# Reading a two-helix minibinder against an archaeal phage protein

A tryptophan sits at one end of a helical surface on this target, a phage protein from Archaea. Beside it runs a hydrophobic patch, bordered by lysines, arginines and glutamates. A 64-residue minibinder lies across this surface, and we follow it through a series of substitutions. The structures and every effect on binding described here come from computational prediction, not from experiments.

Target sequence: MSENLNVTLCYYGISPWEIEVLYGFLNSHFTIIQDEIEANDDDFVSFLDVDIPLTFNDAFFQWFDFKRWEKVKAVFKEMKRRRGSGNALKIVINFSGNPKIGFTIDTEDKQWFDNAIEKIDSVLELLPYHLDPQKIPSDVTEVSYKFDSKSIRWRLNTASSAEKQFMFKGDSWKEIK

Starting binder: RRRRIREFMELLIKLLNKELDEILDRAEAEGGSEEVLERFEDEMDELIRIFFDKLDEIWRELQQ

In silico complex, binder last:
Amino acid sequence: MSENLNVTLCYYGISPWEIEVLYGFLNSHFTIIQDEIEANDDDFVSFLDVDIPLTFNDAFFQWFDFKRWEKVKAVFKEMKRRRGSGNALKIVINFSGNPKIGFTIDTEDKQWFDNAIEKIDSVLELLPYHLDPQKIPSDVTEVSYKFDSKSIRWRLNTASSAEKQFMFKGDSWKEIK
Amino acid sequence: RRRRIREFMELLIKLLNKELDEILDRAEAEGGSEEVLERFEDEMDELIRIFFDKLDEIWRELQQ
């Protein structure tokens, strides 16, 4: 069976050449699926969801190459610069795996937006502690992070299993209904 | 014509990619300290900013 690494770019309000530049950085390693959608969030005039079909780990960054990752991050930061401050641009980056790991960048300030982008790979050091089987609910299939501009760091946000949803509060996961 | 513009834009993107690789090659050659990486990140950010500013200028001229 041939291996097929499909990155999905789902977006609205992103210019054609922003997409073309990003495509050019990704196309050597991935097949790129583009899915332009209608605007669905009044708070954001621009939206980009990047779905990466690889696990968020050191092996990914070694394979994808730090050079290519740096270029991708630089484009995301430029996309924010071009739109100014406010909640004008939201970027979601998802990595496949068990659990799937997601990052949401929707910070109004350019500096905090850039910090969020640049600090994504710093989360790698935290994963053993965050995903400790003795602390995470069993059967979790997805974990999301949210960038906290006040502390200038990525924080655990939500997790889900097939049947349950959890919120990270007070250093532990709490089931929500 | 849009085809000729697209071919030109594709060429510009290839040149951008090559210039960014040259910046990153220099960063790798300097050993990758935090200070060095931060400086080269700034250099990359500046190059990409200039590139998109140029694209915006080209687009505005084409719409006139």

The binder's first helix runs from the target's Trp17 past Val21 and Phe25 to Lys71 and Lys67. Its second helix returns from the target's Glu70, along Glu78, Arg81 and Arg82, to Trp17. Each variant is built on and compared with the baseline, the best design up to that point.

## p.Leu16His

Binder Leu16 rests against the target's Phe25. What does a histidine do here?

Prediction: The substitution is computed to be unfavorable. His16 finds no stable partner on the target, probably because its polar ring is a poor substitute for leucine beside a hydrophobic patch.

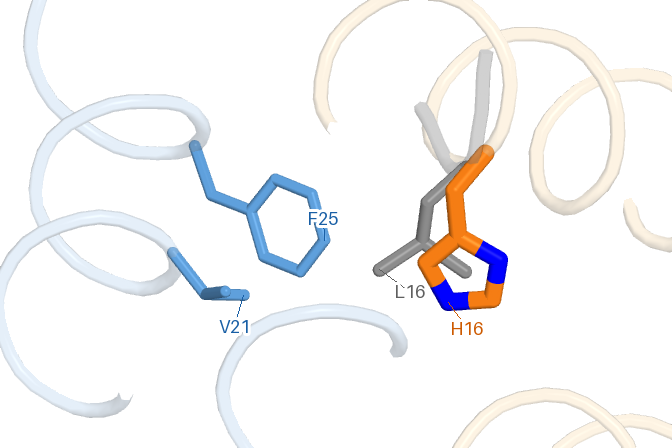
The p.Leu16His substitution near target Val21 and Phe25, with the old side chain gray, the new one orange and target residues blue. The close-ups each come from a single predicted structure, whose polar contacts are dashed; only those that persist from model to model count as bonds in the text.

## p.Leu24Asn/p.Glu28Gln

Binder Leu24 lies against the target's Lys67, Glu70 and Lys71, while Glu28 touches target Phe66 and forms a salt bridge with Lys67. How do neutral amides compare?

Prediction: Binding is expected to stay about the same. Asn24 keeps only Lys67, which Gln28 merely grazes. The lost packing and salt bridge seem dispensable, but the baseline stays.

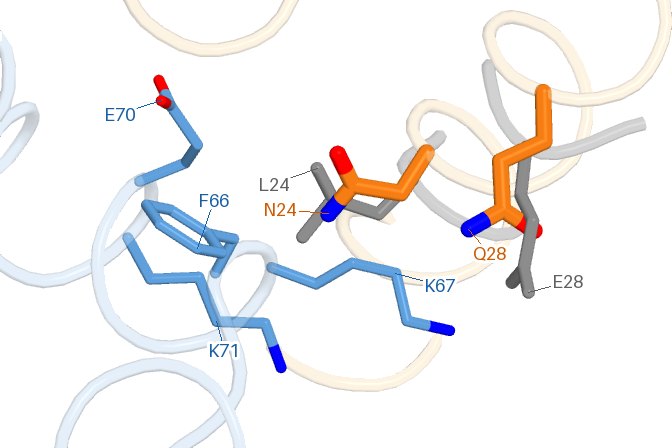
The p.Leu24Asn/p.Glu28Gln pair with target Phe66, Lys67, Glu70 and Lys71.

## p.Glu41Arg

On the second helix, binder Glu41 sits near the target's Glu70 and Glu118, which share its charge. What follows from reversing that charge?

Prediction: This variant is predicted to boost binding greatly and becomes the baseline. Arg41 forms salt bridges with both glutamates and packs against Glu118. Trading repulsion for attraction likely outweighs having the target's positive Lys73 nearby. Elsewhere, binder Leu37 now touches target Phe66, and binder Arg6 loses its salt bridge to target Glu20.

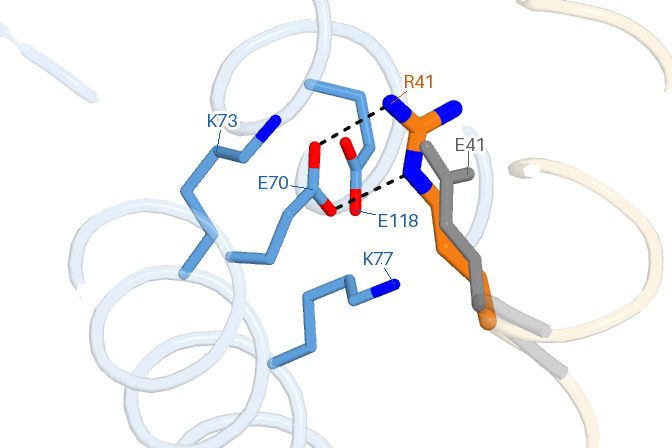
The p.Glu41Arg substitution among target Glu70, Lys73, Lys77 and Glu118.

## p.Phe52Tyr

Binder Phe52 nestles among the target's Trp17, Glu18, Val21, Glu78 and Arg82. What happens when its ring gains a hydroxyl?

Prediction: Tyrosine is expected to reduce affinity. It hydrogen-bonds to the backbone of Glu18 but no longer touches Trp17. The new bond may not repay the lost packing and the cost of taking a hydroxyl out of water.

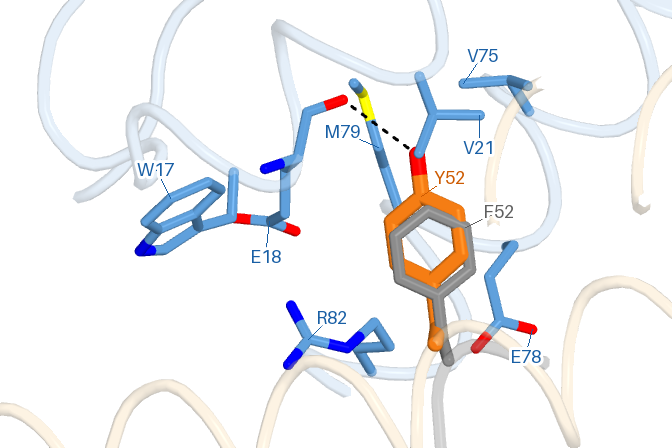
The p.Phe52Tyr substitution with target Trp17, Glu18, Val21, Glu78 and Arg82.

## p.Leu37Phe

Binder Leu37 touches the target's Phe66. How does an aromatic side chain fare opposite that ring?

Prediction: The change is computed to be unfavorable. Phe37 only brushes Phe66, and binder Arg41 stops packing against target Glu118. The larger ring may fit awkwardly and disturb the arginine a helical turn away.

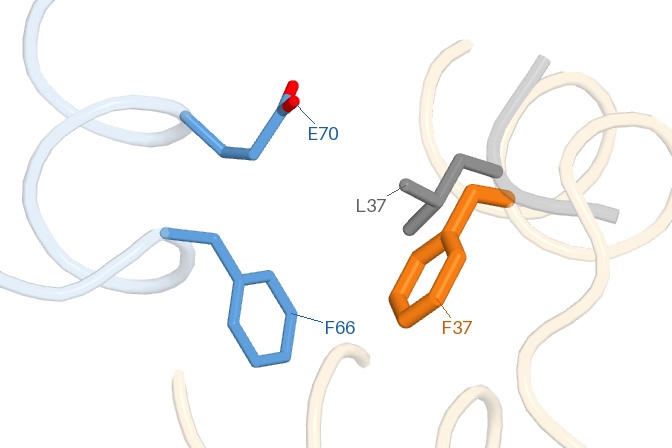
The p.Leu37Phe substitution near target Phe66 and Glu70.

## p.Met9Leu

Binder Met9 leans on the target's Trp17. Does a branched side chain behave differently?

Prediction: Affinity is expected to be essentially unchanged, and methionine stays. Leu9 also meets Trp17, suggesting that either hydrophobic side chain can cover this part of the ring.

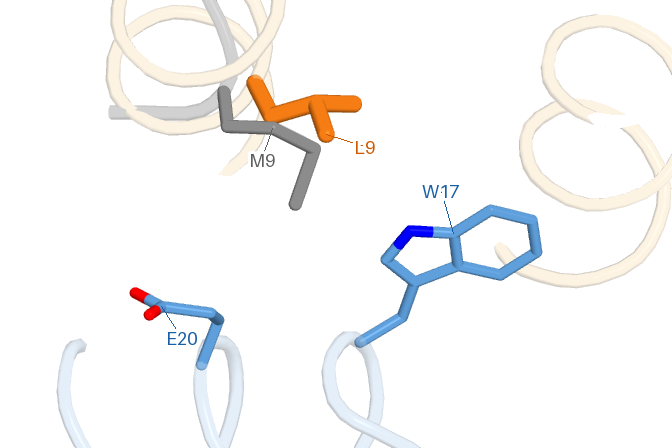
The p.Met9Leu substitution near target Trp17 and Glu20.

## p.Asn17Ser

Binder Asn17 touches the target's Phe25 and hydrogen-bonds to its Lys71. What does the smaller serine do?

Prediction: This substitution is computed to be roughly neutral and is not carried forward. Ser17 preserves both interactions, its hydroxyl apparently standing in for the amide.

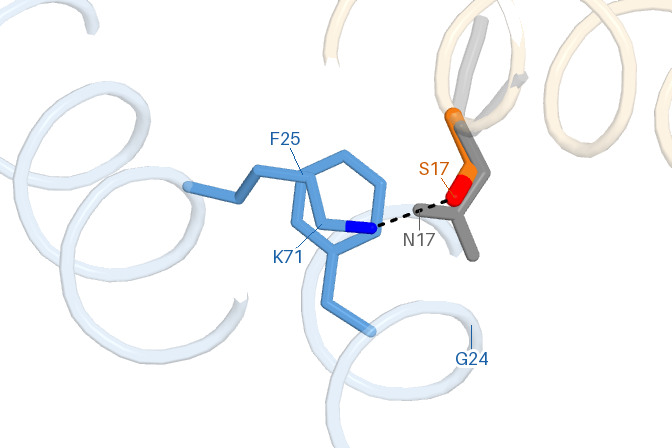
The p.Asn17Ser substitution with target Gly24, Phe25 and Lys71.

## p.Phe52Leu/p.Leu55Phe

Binder Phe52 fills the space between the target's Trp17, Glu18, Val21, Glu78 and Arg82, and Leu55 touches Trp17. What if they trade places?

Prediction: The swap is predicted to diminish binding. Leu52 loses Val21, while Phe55 reaches both Val21 and Trp17. Similar residues are covered overall, so the contacts offer little explanation; the ring may simply fit better at 52.

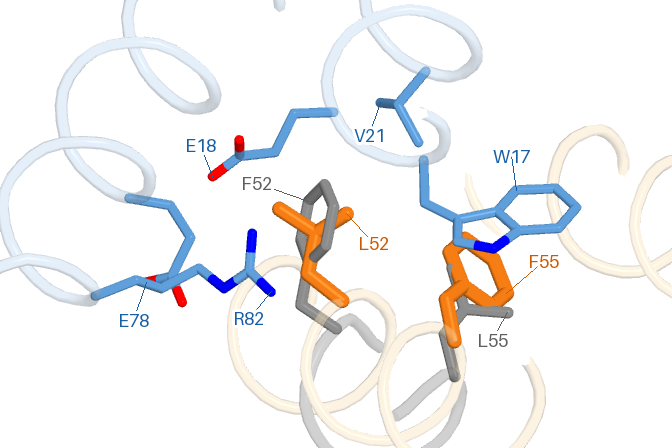
The p.Phe52Leu/p.Leu55Phe pair with target Trp17, Glu18, Val21, Glu78 and Arg82.

## p.Leu24Lys

Binder Leu24 spans the target's Lys67, Glu70 and Lys71. How does lysine fare among these mixed charges?

Prediction: It is expected to reduce affinity sharply. Lys24 touches only Lys67, and binder Asp25 and Glu28 both lose their salt bridges to that residue. The earlier asparagine variant shed the same packing at 24 without a clear penalty, so positive charge beside the target's lysines is the likelier cause.

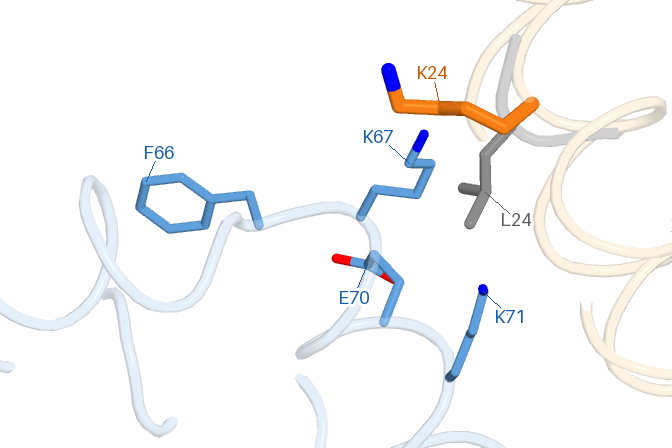
The p.Leu24Lys substitution with target Phe66, Lys67, Glu70 and Lys71.

## p.Ile13His/p.Leu37Val

Binder Ile13 sits against the target's Glu20 and Val21, and Leu37 against its Phe66. What comes of histidine at the first position and valine at the second?

Prediction: The pair is computed to be strongly unfavorable, and the binder cannot be placed reliably. A polar ring against Val21 is a plausible problem, but neither substitution is tested alone.

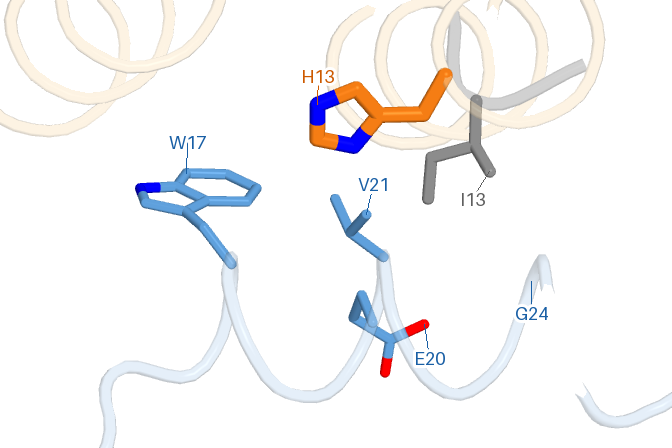
The p.Ile13His substitution, overlaid on the baseline's pose, near target Trp17, Glu20, Val21 and Gly24.

## p.Asp21Gln/p.Arg49Trp

Binder Asp21 forms a salt bridge with the target's Lys71, and Arg49 lies along its Arg81. What happens when both lose their charges?

Prediction: Together they are predicted to diminish binding severely. No trustworthy arrangement of the complex emerges, so there are no new contacts to read. The lost salt bridge, a bulky indole on a charged surface, or both could be responsible.

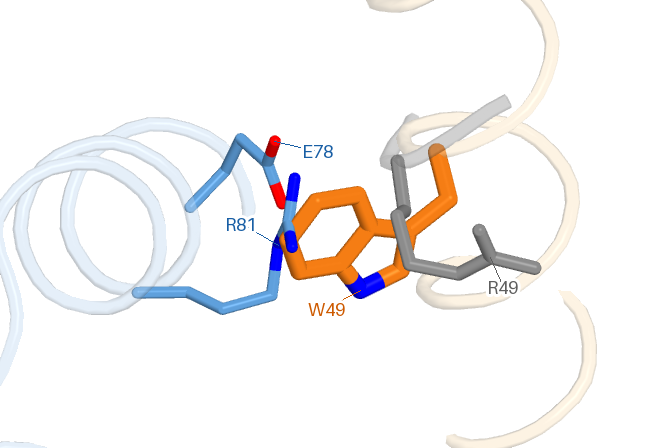
The p.Arg49Trp substitution, overlaid on the baseline's pose, near target Glu78 and Arg81.

## p.Leu16Val/p.Asp56Tyr

In this baseline, binder Leu16 only skims the target's Val21 and Phe25, while Asp56 pairs with its Arg82. How do a smaller hydrophobe and an aromatic ring fare?

Prediction: This combination is expected to reduce affinity drastically, leaving the binder's position uncertain. Tyrosine removes the charge that complements Arg82, though the shorter valine may also contribute.

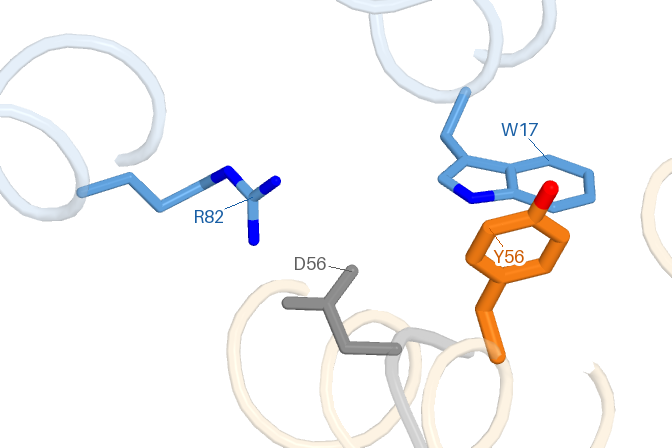
The p.Asp56Tyr substitution, overlaid on the baseline's pose, near target Trp17 and Arg82.

## p.Arg41Tyr/p.Trp59Lys

Binder Arg41 bridges the target's Glu70 and Glu118, and Trp59 meets its Trp17. What if the first becomes aromatic and the second positive?

Prediction: The variant is computed to be unfavorable. Tyr41 touches Glu70 but cannot form salt bridges, while Lys59 still lies against Trp17. The missing charge at 41 is a likely cause, although its share cannot be separated from that of the lost tryptophan.

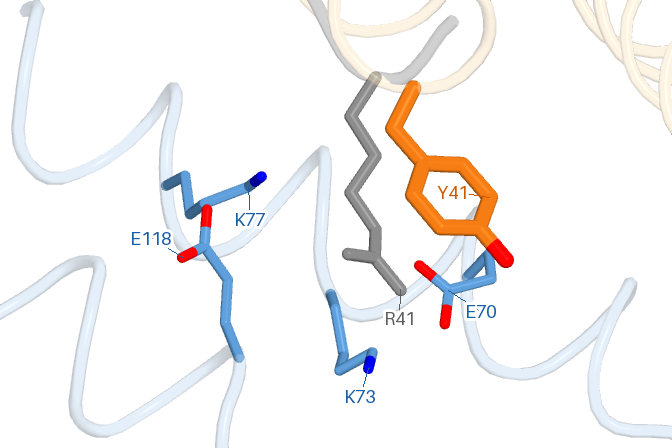
The p.Arg41Tyr substitution among target Glu70, Lys73, Lys77 and Glu118.

## p.Asp21Gln

Binder Asp21 pairs with the target's Lys71. What does glutamine do on its own?

Prediction: Little change in affinity is expected, and aspartate stays. Gln21 lies against Lys71 and hydrogen-bonds to it, apparently an adequate replacement for the salt bridge. This points to p.Arg49Trp as the main problem in the earlier pair.

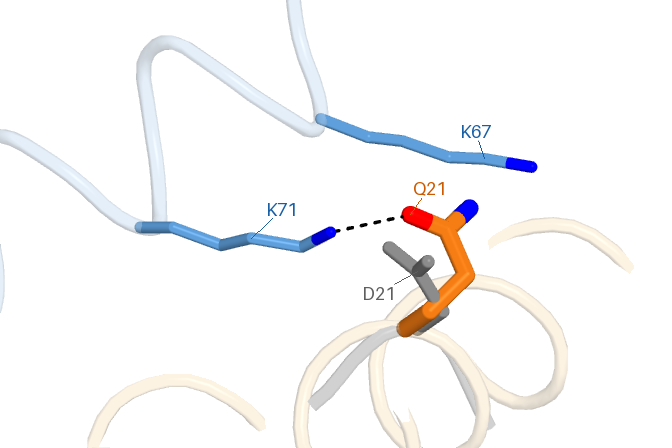
The p.Asp21Gln substitution near target Lys67 and Lys71.

## p.Leu20Ala/p.Arg41Asn

Binder Leu20 contacts the target's Phe25 and Lys71, while Arg41 pairs with its Glu70 and Glu118. What is the effect of shortening both?

Prediction: The pair is predicted to diminish binding greatly. Ala20 loses Phe25, Asn41 hardly reaches either glutamate, and binder Met44 comes away from Glu70. Hydrophobic packing and charge pairing go together, so both losses may matter.

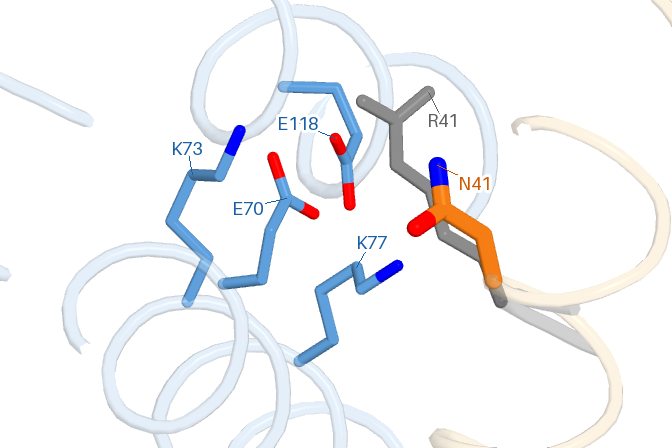
The p.Arg41Asn substitution among target Glu70, Lys73, Lys77 and Glu118.

## p.Asp56Trp

Binder Asp56 forms a salt bridge with the target's Arg82, close to its Trp17. How does a tryptophan fare here?

Prediction: This single change is computed to be highly unfavorable, with no dependable placement of the binder. Taken with the tyrosine variant, it suggests that position 56 needs its negative charge, lacks room for a ring, or both.

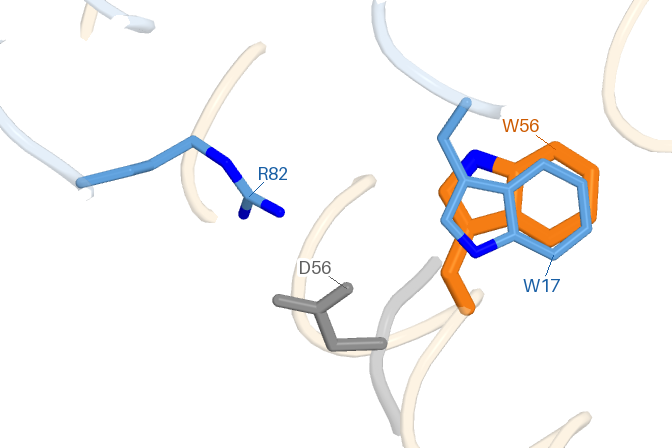
The p.Asp56Trp substitution, overlaid on the baseline's pose, near target Trp17 and Arg82.

## p.Ile13Leu/p.Leu24Arg

Binder Ile13 contacts the target's Glu20 and Val21, and Leu24 its Lys67, Glu70 and Lys71. What do leucine and arginine do in their places?

Prediction: They are expected to reduce affinity. Leu13 keeps Val21 and trades Glu20 for target Gly24. Arg24 touches only Lys67, which again loses its salt bridges to binder Asp25 and Glu28. The resemblance to p.Leu24Lys suggests charge repulsion, though the effect of Leu13 is not isolated.

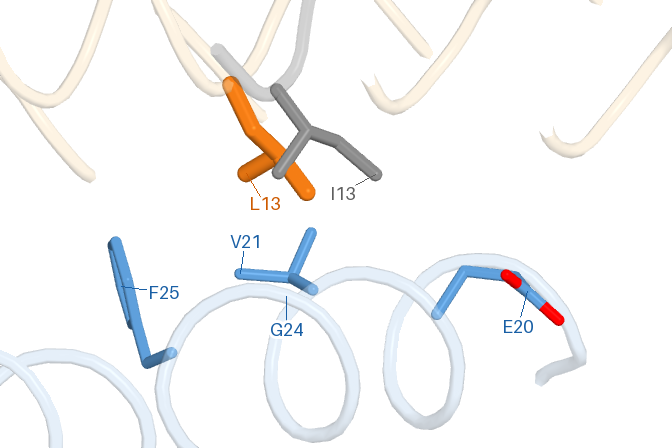
The p.Ile13Leu substitution with target Glu20, Val21, Gly24 and Phe25.

## p.Ile48Thr/p.Asp56Glu

Binder Ile48 sits against the target's Ala74 and Glu78, and Asp56 pairs with its Arg82. What comes of a smaller, polar residue at 48 and a longer acid at 56?

Prediction: This variant is predicted to boost binding and becomes the baseline. Thr48 keeps Glu78 but gives up Ala74. Glu56 retains the salt bridge and now also packs against Arg82 and Trp17. Its extra methylene plausibly adds reach while preserving charge, but neither substitution can be credited alone.

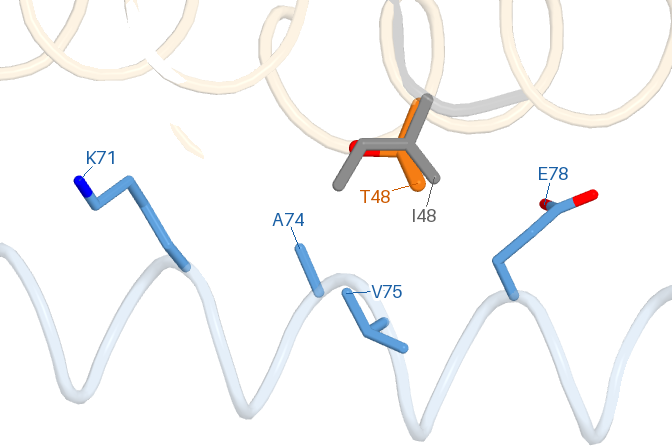
The p.Ile48Thr substitution with target Lys71, Ala74, Val75 and Glu78.

## The resulting design

The best design overall carries p.Glu41Arg/p.Ile48Thr/p.Asp56Glu. Its interface is modelled with confidence, and it is expected to enhance affinity greatly relative to the starting binder.

Final binder: RRRRIREFMELLIKLLNKELDEILDRAEAEGGSEEVLERFRDEMDELTRIFFDKLEEIWRELQQ

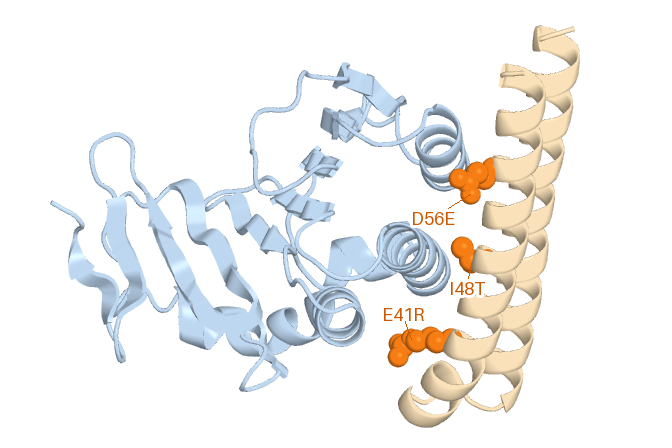
The whole final complex, with the target pale blue, the binder pale orange and the side chains that differ from the start as orange spheres.

## What this target wants

The predictions favor a hydrophobic center facing the target's Trp17, Val21 and Phe25. In the binder, that means phenylalanine at 52 and aliphatic side chains at 13, 16 and 20, although the evidence for 13 and 20 comes from paired substitutions. Methionine or leucine at binder position 9 joins Leu55 and Trp59 around the target's tryptophan.

Around that center, they favor matched charges. The clearest case is arginine at binder position 41, opposite target Glu70 and Glu118. An acid suits binder position 56, opposite target Arg82, with glutamate preferred in combination with Thr48. Binder positions 17 and 21 are more forgiving, accepting other polar side chains that hydrogen-bond to target Lys71.

On the binder, the predictions argue against an acid at 41, positive charge at 24, histidine at 16, tyrosine at 52, and aromatic rings at 37, 56 and probably 49.